Target: the flagellar assembly factor FliW, from Bacteria (the sequence may be a single domain of it).

Target sequence: MRSEMTLGGEKVMTNTAVGAETDHKTTLKVKQKDIIRFDEGILGFPNSHSYILIPHEPGSPFAWLQSVDEDNLAFLLINPAIVKPDYVVKLPQEVTKDLKLTDVSDGLVLAIVVVPEDPRKMRMNLRAPVVINTRERLGRQVVLEDTSLEIRYPILSEEEQAKQY

Starting design, a 77-residue minibinder: MSKLEKEIKEIIEKYYQKFEESAKNNGSEKEGMRIAFDAVDELAEKLGIGGKNLKDRKARINLFLAILSLFIELLKQ

Here is the predicted structure of the unmutated complex.
């Protein structure tokens, strides 16, 4: 395993490495410059404001949004474009201003994954994406006005959920 | 190698072959995820994490991510 967190971070966070029997991890060192501020937090967790984004693996659509304030708090995120390529986020102007988004290329849109009893039926919240200004290191969960956007959009279709033995 | 370790290795090899074939045939990333979940289902029985409780469900998601990472990494070789 190799997370590309560099030495000299403010906090050390443990990540689980594949294949470790003791589940010893590669210890992640958090740099202050890697911290993303969520001034309003995430829905249901208004008291956690400092997060880091940890890619699952190069080439994977998944990432973790790990709280720096609460060690046991992390959200699994997915790049929604790999599931729904026509997904478009129209941000209200006040959100764009609050995030200081002046260049669309600085904006990263990710969806929180919700995992039901059967993990194959994992779903993503397209109605309230996580939006990050990667240059300014500001983030916000934005509840979009388009009520047709699903809160529990299936990541795998019914056919893709079928087991293949 | 123990019996369990041999069974786990065989399951992983079986599903990696499917994952590799899918990628070589321009299969979607969602197809790759499905194959990884098939591996997880089989491994969960061997590892005793197939229950409906929250702990087992979290373990299966973590295993899914670990398997997906392994398959992506192997594909680069």
């Amino acid at each position: 395993m190799r997370s590309e967190m560099t030495l000299g971070g403010e906090k050390v966070m443990t990540n689980t490495a594949v294949g470790a029997e003791t589940d010893h991890k590669t210890t992640l060192k958090v740099k202050q410059k890697d911290i993303i501020r969520f001034d309003e937090g995430i829905l249901g967790f208004p008291n956690s404001h400092s997060y880091i984004l940890i890619p699952h693996e190069p080439g994977s659509p998944f990432a973790w949004l790990q709280s720096v304030d609460e060690d046991n708090l992390a959200f699994l995120l997915i790049n929604p474009a790999i599931v729904k390529p026509d997904y478009v986020v129209k941000l209200p102007q006040e959100v764009t201003k609050d995030l200081k988004l002046t260049d669309v290329s600085d904006g990263l849109v990710l969806a929180i994954v919700v995992v039901p009893e059967d993990p194959r039926k994992m779903r993503m919240n397209l109605r309230a994406p996580v939006v990050i200004n990667t240059r300014e290191r500001l983030g916000r969960q934005v509840v979009l006005e388009d009520t047709s956007l699903e809160i529990r959009y299936p990541i795998l279709s019914e056919e893709e959920q079928a087991k293949q033995y | 190698m123990s019996k369990l370790e041999k069974e786990i290795k065989e399951i992983i090899e079986k599903y990696y072959q499917k994952f590799e074939e899918s990628a070589k045939n321009n299969g979607s990333e969602k197809e790759g995820m499905r194959i990884a979940f098939d591996a997880v289902d089989e491994l969960a029985e061997k590892l005793g994490i197939g229950g409906k409780n929250l702990k087992d469900r979290k373990a299966r998601i973590n295993l899914f991510l670990a398997i997906l990472s392994l398959f992506i990494e192997l594909l680069k070789q």

The structures and the binding outcomes below were all computed by structure prediction; none was measured.

The first design carried the mutation L65A, in helix 3 of the binder. In the starting design, which served as the first running best, L65 lay against the target's H56, F62 and W64, and its backbone made an H-bond to H56. In the L65A variant, the bond with the target was predicted to be much weaker than in the running best, which stayed as it was. A65 had no reliably predicted position. Alanine probably offered too little nonpolar surface to replace leucine here.

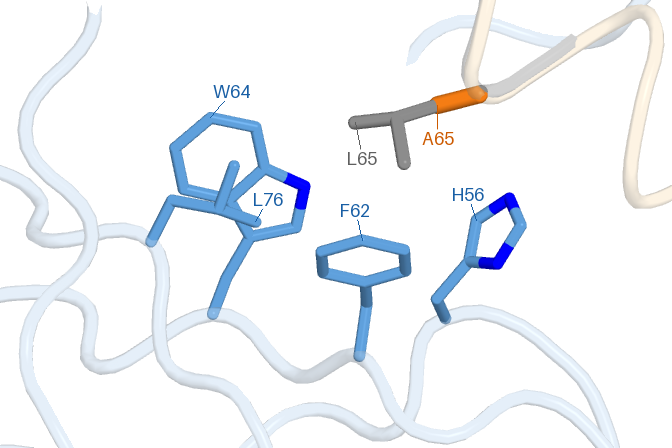
L65A close-up, with the old side chain in gray, the new one in orange and the target's H56, F62, W64 and L76 in blue. Here and below, any dashes link polar atoms that lie close in one sampled model; the text counts only contacts that most of the models share.

Next came L68Y, one helical turn further along helix 3. L68 touched the target's H56 and F62. The L68Y variant was weighed against the running best, and its predicted binding was judged about equivalent, so it was not carried forward. Y68 lay against P61 and F62 and no longer met H56. Nearby, L65 lost its backbone H-bond to H56, while the H-bond of S69 moved from E57 to H56. The aromatic ring likely suited the proline and phenylalanine, with losses elsewhere evening things out.

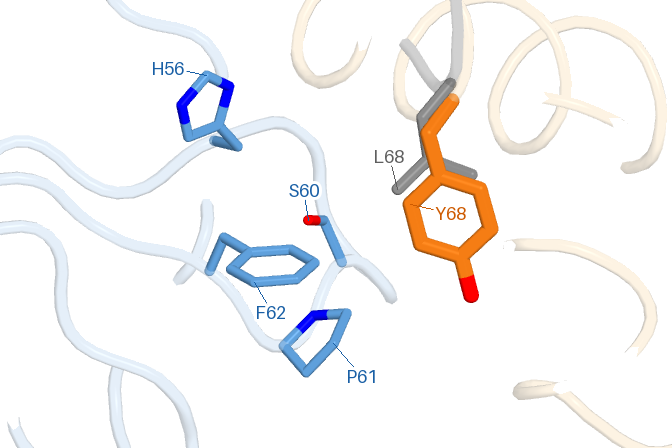
L68Y close-up, with the target's H56, S60, P61 and F62.

The third design tested R34L in helix 2. R34 rested on the target's E160 and Q164. Following R34L, the complex with the target was predicted to be about equally stable, and the running best was kept. L34 touched L156, E160 and Y165, but D41 of the binder lost its salt bridge with K163. Leucine probably gained nonpolar contact at the price of a charge near E160.

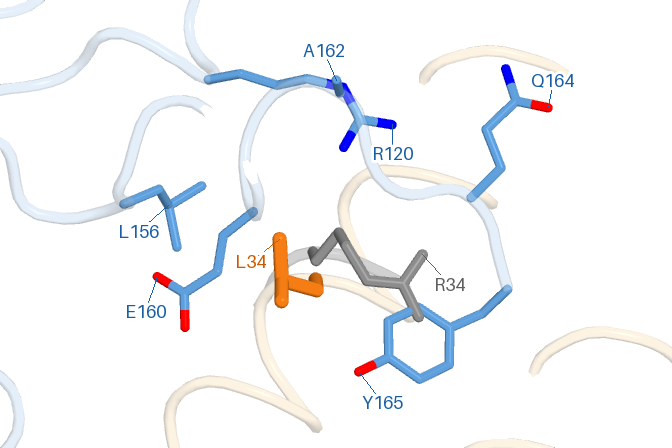
R34L close-up, with the target's R120, L156, E160, A162, Q164 and Y165.

R34L + L65Q followed, again on the starting design. R34 met E160 and Q164; L65 covered H56, F62 and W64 and held H56 through its backbone. The affinity of the R34L + L65Q variant, set against the running best, was predicted to come out behind, and the design was dropped. Neither new side chain had a reliably predicted position. Since R34L alone had been about neutral, the loss points to L65Q, probably because a polar glutamine suits the nonpolar F62 and W64 poorly.

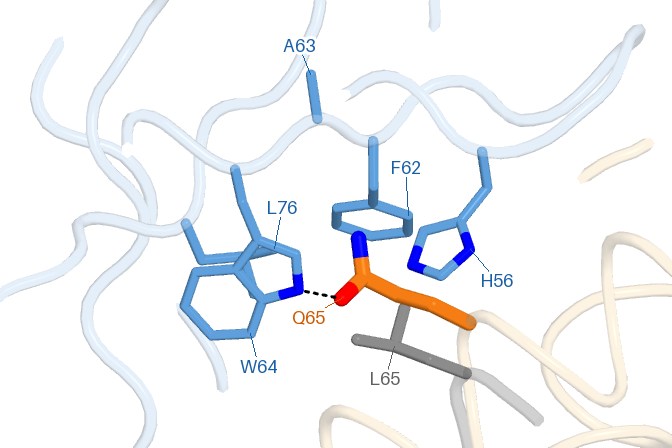
L65Q close-up, with the target's H56, F62, A63, W64 and L76.

E29Q, near the start of helix 2, was tried next. E29 touched only the target's I82. In the E29Q variant, the bond with the target was predicted to be stronger than in the running best, so E29Q was carried forward. Q29 stayed against I82 and added an H-bond to the backbone of G59, while I72 and E73 of the binder now touched E57. Swapping a charge for a neutral polar group probably eased the fit beside a nonpolar isoleucine.

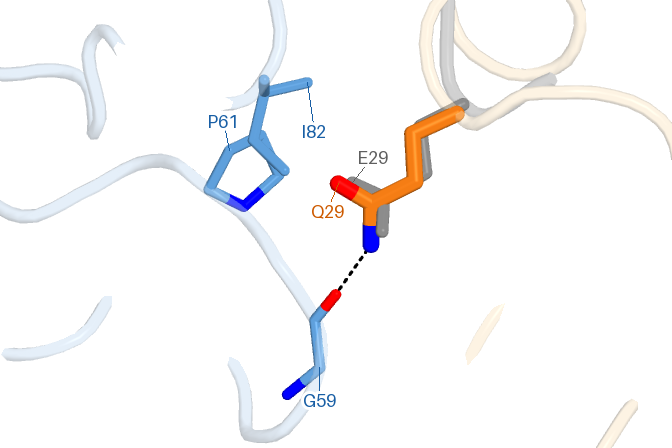
E29Q close-up, with the target's G59, P61 and I82.

On that background, R57L was made at the start of helix 3. R57 made an H-bond to the backbone of the target's V115 and lay along E117. The R57L variant was weighed against the running best, and its predicted binding was judged better; the mutation was kept. L57 gave up those contacts and settled against V115 and P119, even though R60 lost its H-bond to the backbone of E117. A nonpolar side chain likely suits the valine and proline better than a charged one.

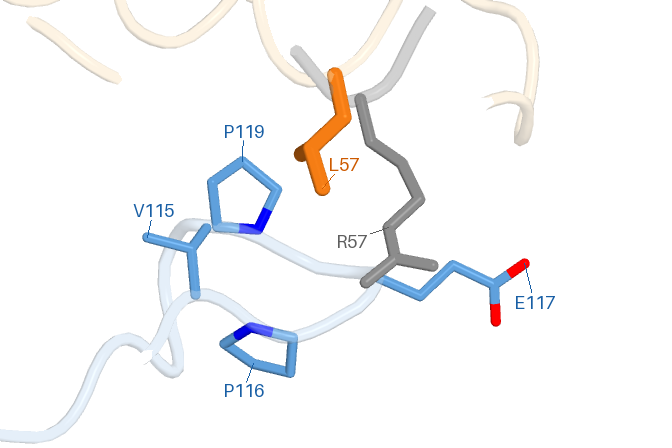
R57L close-up, with the target's V115, P116, E117 and P119.

L68Y was then repeated, now with E29Q and R57L in place. In this running best, L68 touched only the target's F62. Following L68Y, the complex with the target was predicted to be much less stable, and the mutation was not kept. Y68 again reached P61 and F62, so its own contacts don't explain the drop. Q29 had lost its H-bond to the backbone of G59 and its contact with P61, which may be part of the reason.

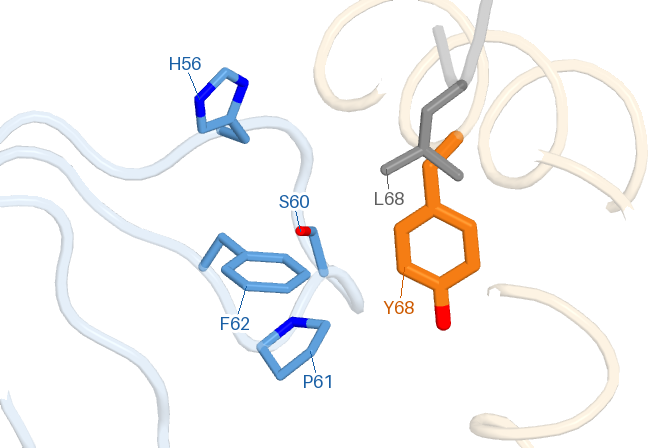
L68Y close-up on the newer background, with the target's H56, S60, P61 and F62.

D38Q changed an acidic residue in helix 2. D38 formed a salt bridge with the target's R120, made an H-bond to the backbone of Q164 and touched Y165. The affinity of the D38Q variant, set against the running best, was predicted to come out far behind, and D38 was retained. Q38 could not be placed with confidence. Glutamine carries no charge, so it could not replace the salt bridge with R120, which is the likely reason.

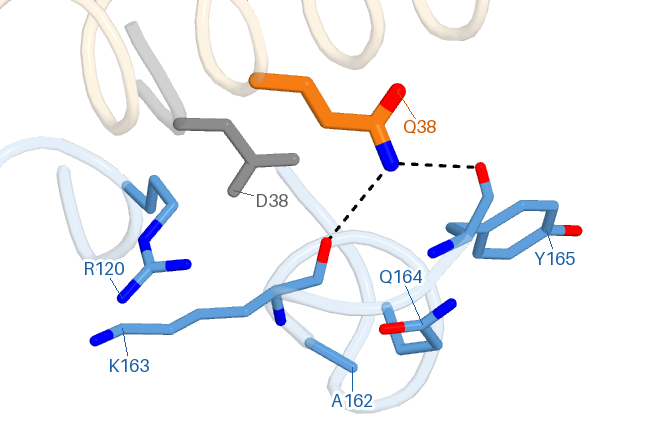
D38Q close-up, with the target's R120, A162, K163, Q164 and Y165.

The next design combined L68Y + E73K, both in helix 3. L68 touched the target's F62, while E73 sat close to E57, an acid near an acid. In the L68Y + E73K variant, the bond with the target was predicted to be stronger than in the running best, and both mutations were carried forward. Y68 now met H56, P61 and F62, and K73 lay against E57. L68Y alone had fared much worse on this same background, so E73K made the difference in the presence of Y68, probably by replacing like charges with opposite ones. E73K was never tried alone.

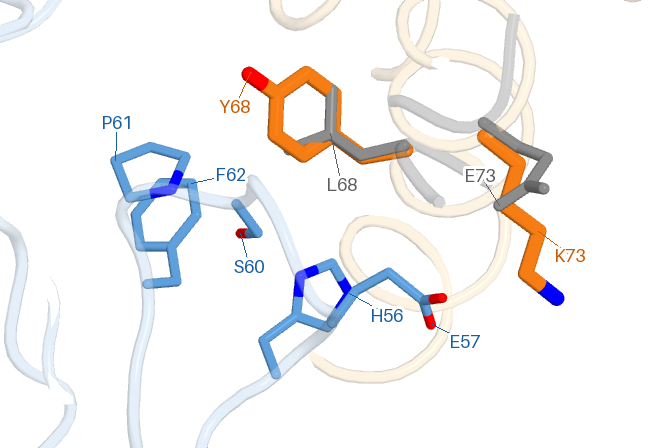
L68Y + E73K close-up, with the target's H56, E57, S60, P61 and F62.

D41M came next, in helix 2. D41 formed salt bridges with the target's R120 and K163. The D41M variant was weighed against the running best, and its predicted binding was judged much worse, so D41 stayed. M41 touched P119 instead, and R34 left E160 and Q164 for R120, a residue of its own charge. The nonpolar contact probably did not make up for the two lost salt bridges.

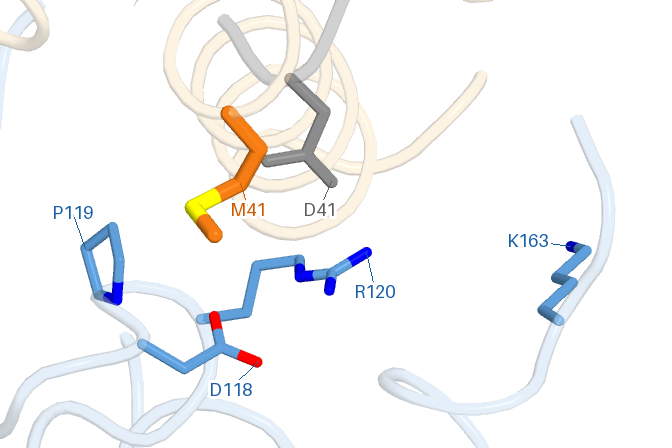
D41M close-up, with the target's D118, P119, R120 and K163.

R34H + K73E was the following pair. R34 lay against the target's E160 and Q164, and K73 against E57. Following R34H + K73E, the complex with the target was predicted to be much less stable, and neither mutation was kept. H34 touched only L156, and E73 was back beside the like charge of E57. K73E restored the pairing of Y68 with E73 that had already fared badly, so it probably accounts for much of the loss; the share of R34H can't be told.

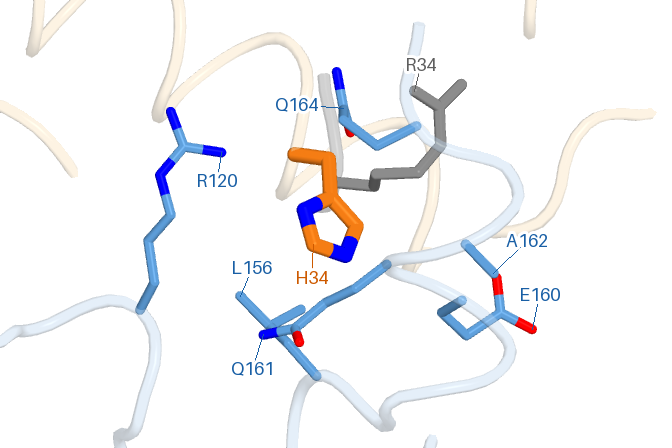
R34H close-up, with the target's R120, L156, E160, Q161, A162 and Q164.

R34L + D41M then changed two positions in helix 2. R34 met the target's E160 and Q164, and D41 held R120 and K163 by salt bridges. The affinity of the R34L + D41M variant, set against the running best, was predicted to come out far behind, and the running best was unchanged. L34 gained L156 and Y165 and kept E160, while M41 touched only P119. D41M had failed to a similar degree alone, so the lost acid is the likelier cause.

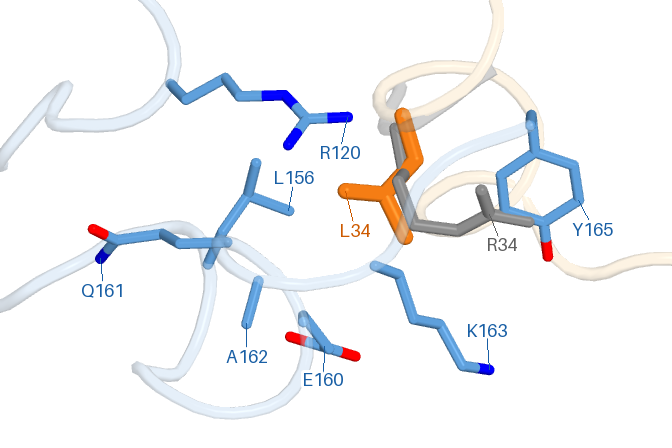
R34L + D41M close-up at position 34, with the target's R120, L156, E160, Q161, A162, K163 and Y165.

N62K was made in helix 3. N62 had only a marginal contact with the target's W64. In the N62K variant, the bond with the target was predicted to be much weaker than in the running best, and N62 was kept. K62 made no lasting contact. Elsewhere, K30 and D38 lost their H-bonds to the backbones of I155 and Q164, and K52 left E117. The contacts at position 62 don't explain so large a drop.

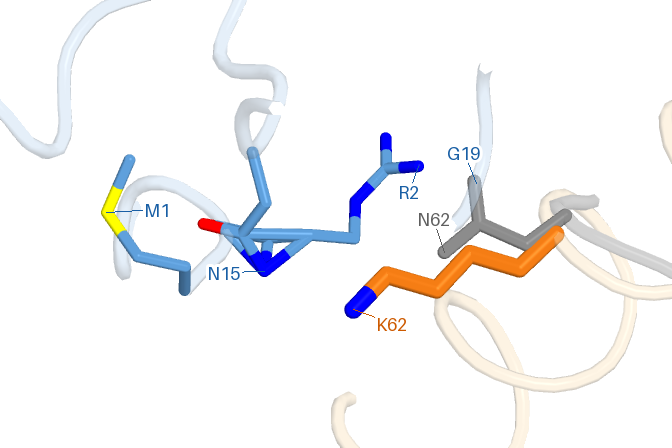
N62K close-up, with the old binder laid onto the new pose and the target's M1, R2, N15 and G19.

M33I, in helix 2, exchanged one nonpolar residue for another. M33 lay against the target's F62 and L156. The M33I variant was weighed against the running best, and its predicted binding was judged much worse, so M33 stayed. I33 touched the same two residues, yet K30 and D38 again lost their H-bonds to the backbones of I155 and Q164. Isoleucine is bulkier close to the backbone and may have fitted less well, but the contacts leave this uncertain.

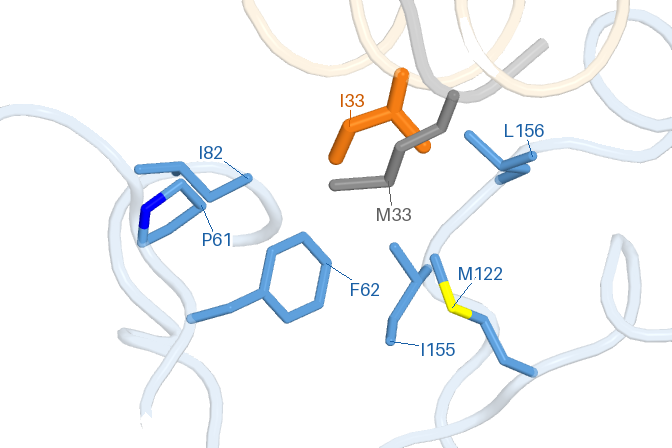
M33I close-up, with the target's P61, F62, I82, M122, I155 and L156.

D38S returned to position 38. D38 held the target's R120 by a salt bridge and the backbone of Q164 by an H-bond. Following D38S, the complex with the target was predicted to be less stable, and the design was not carried forward. S38 kept only faint contact with R120 and Y165, and R34 now sat near K163, another positive charge. As with glutamine, the missing negative charge is the likely reason.

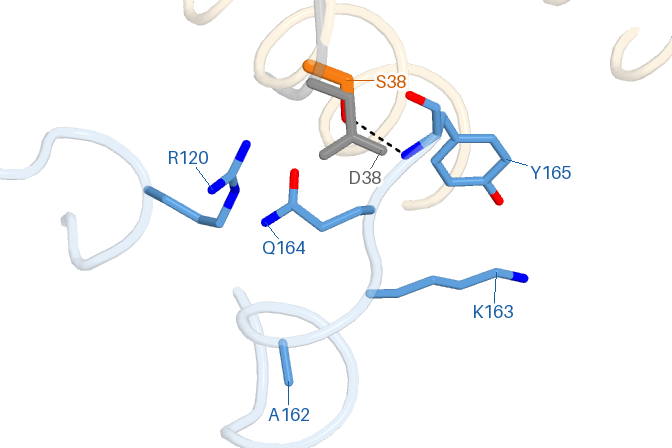
D38S close-up, with the target's R120, A162, K163, Q164 and Y165.

D41E kept the charge at position 41 but lengthened the side chain. D41 made salt bridges with the target's R120 and K163. The affinity of the D41E variant, set against the running best, was predicted to come out behind, and D41 was kept. E41 still made both salt bridges, but D38 lost its H-bond to the backbone of Q164. The longer side chain may have disturbed its surroundings; the contacts of E41 itself don't show why it did worse.

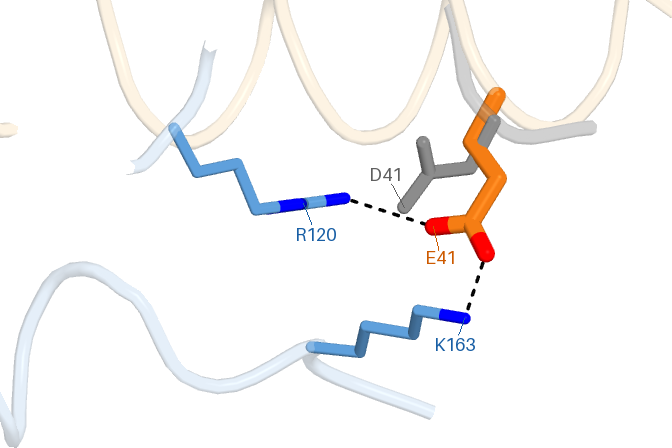
D41E close-up, with the target's R120 and K163.

The overall best design was therefore the one with E29Q, R57L, L68Y and E73K, predicted to bind far better than the starting design.

Final design: MSKLEKEIKEIIEKYYQKFEESAKNNGSQKEGMRIAFDAVDELAEKLGIGGKNLKDLKARINLFLAIYSLFIKLLKQ

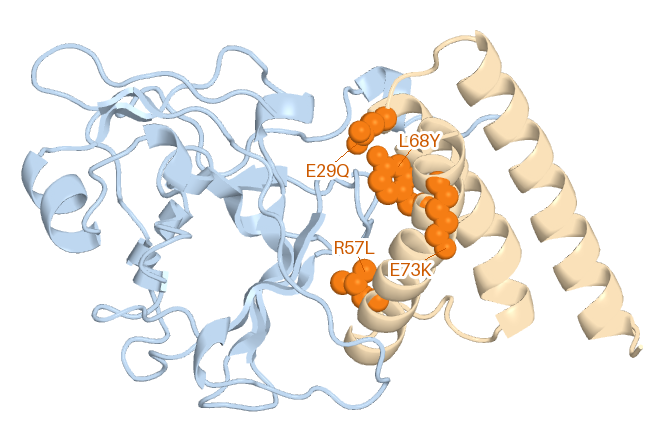
The whole final complex, with the target in pale blue, the binder in pale orange and the side chains that differ from the start as orange spheres.

For this target, the predictions favor a binder that matches a nonpolar surface flanked by charges. Around H56, F62 and W64, they favor leucine at position 65: alanine fared much worse, and glutamine probably did too little as well, though it was tested only alongside R34L. Methionine is favored at 33, beside F62 and L156, over isoleucine. Leucine is favored over arginine at 57, against V115 and P119.

R120 and K163 call for acids. Aspartate is favored at 38, where both neutral replacements lost, and at 41, where methionine lost heavily and even glutamate fell short, so size seems to matter there as well as charge. Near I82 and G59, neutral glutamine is favored over glutamate at 29.

Positions 68 and 73 are best chosen together. Tyrosine at 68 was neutral on the starting design, harmful later beside E73, and favorable with K73, which puts a positive charge by E57. An acid at 73 is best avoided next to Y68. Position 34 looked tolerant of leucine on the starting design, while histidine there remains unjudged. Lysine at 62 is also best avoided, for reasons the contacts don't reveal. F37, I61 and F64 touch the target in the final model too, but they were never varied, so their importance is untested.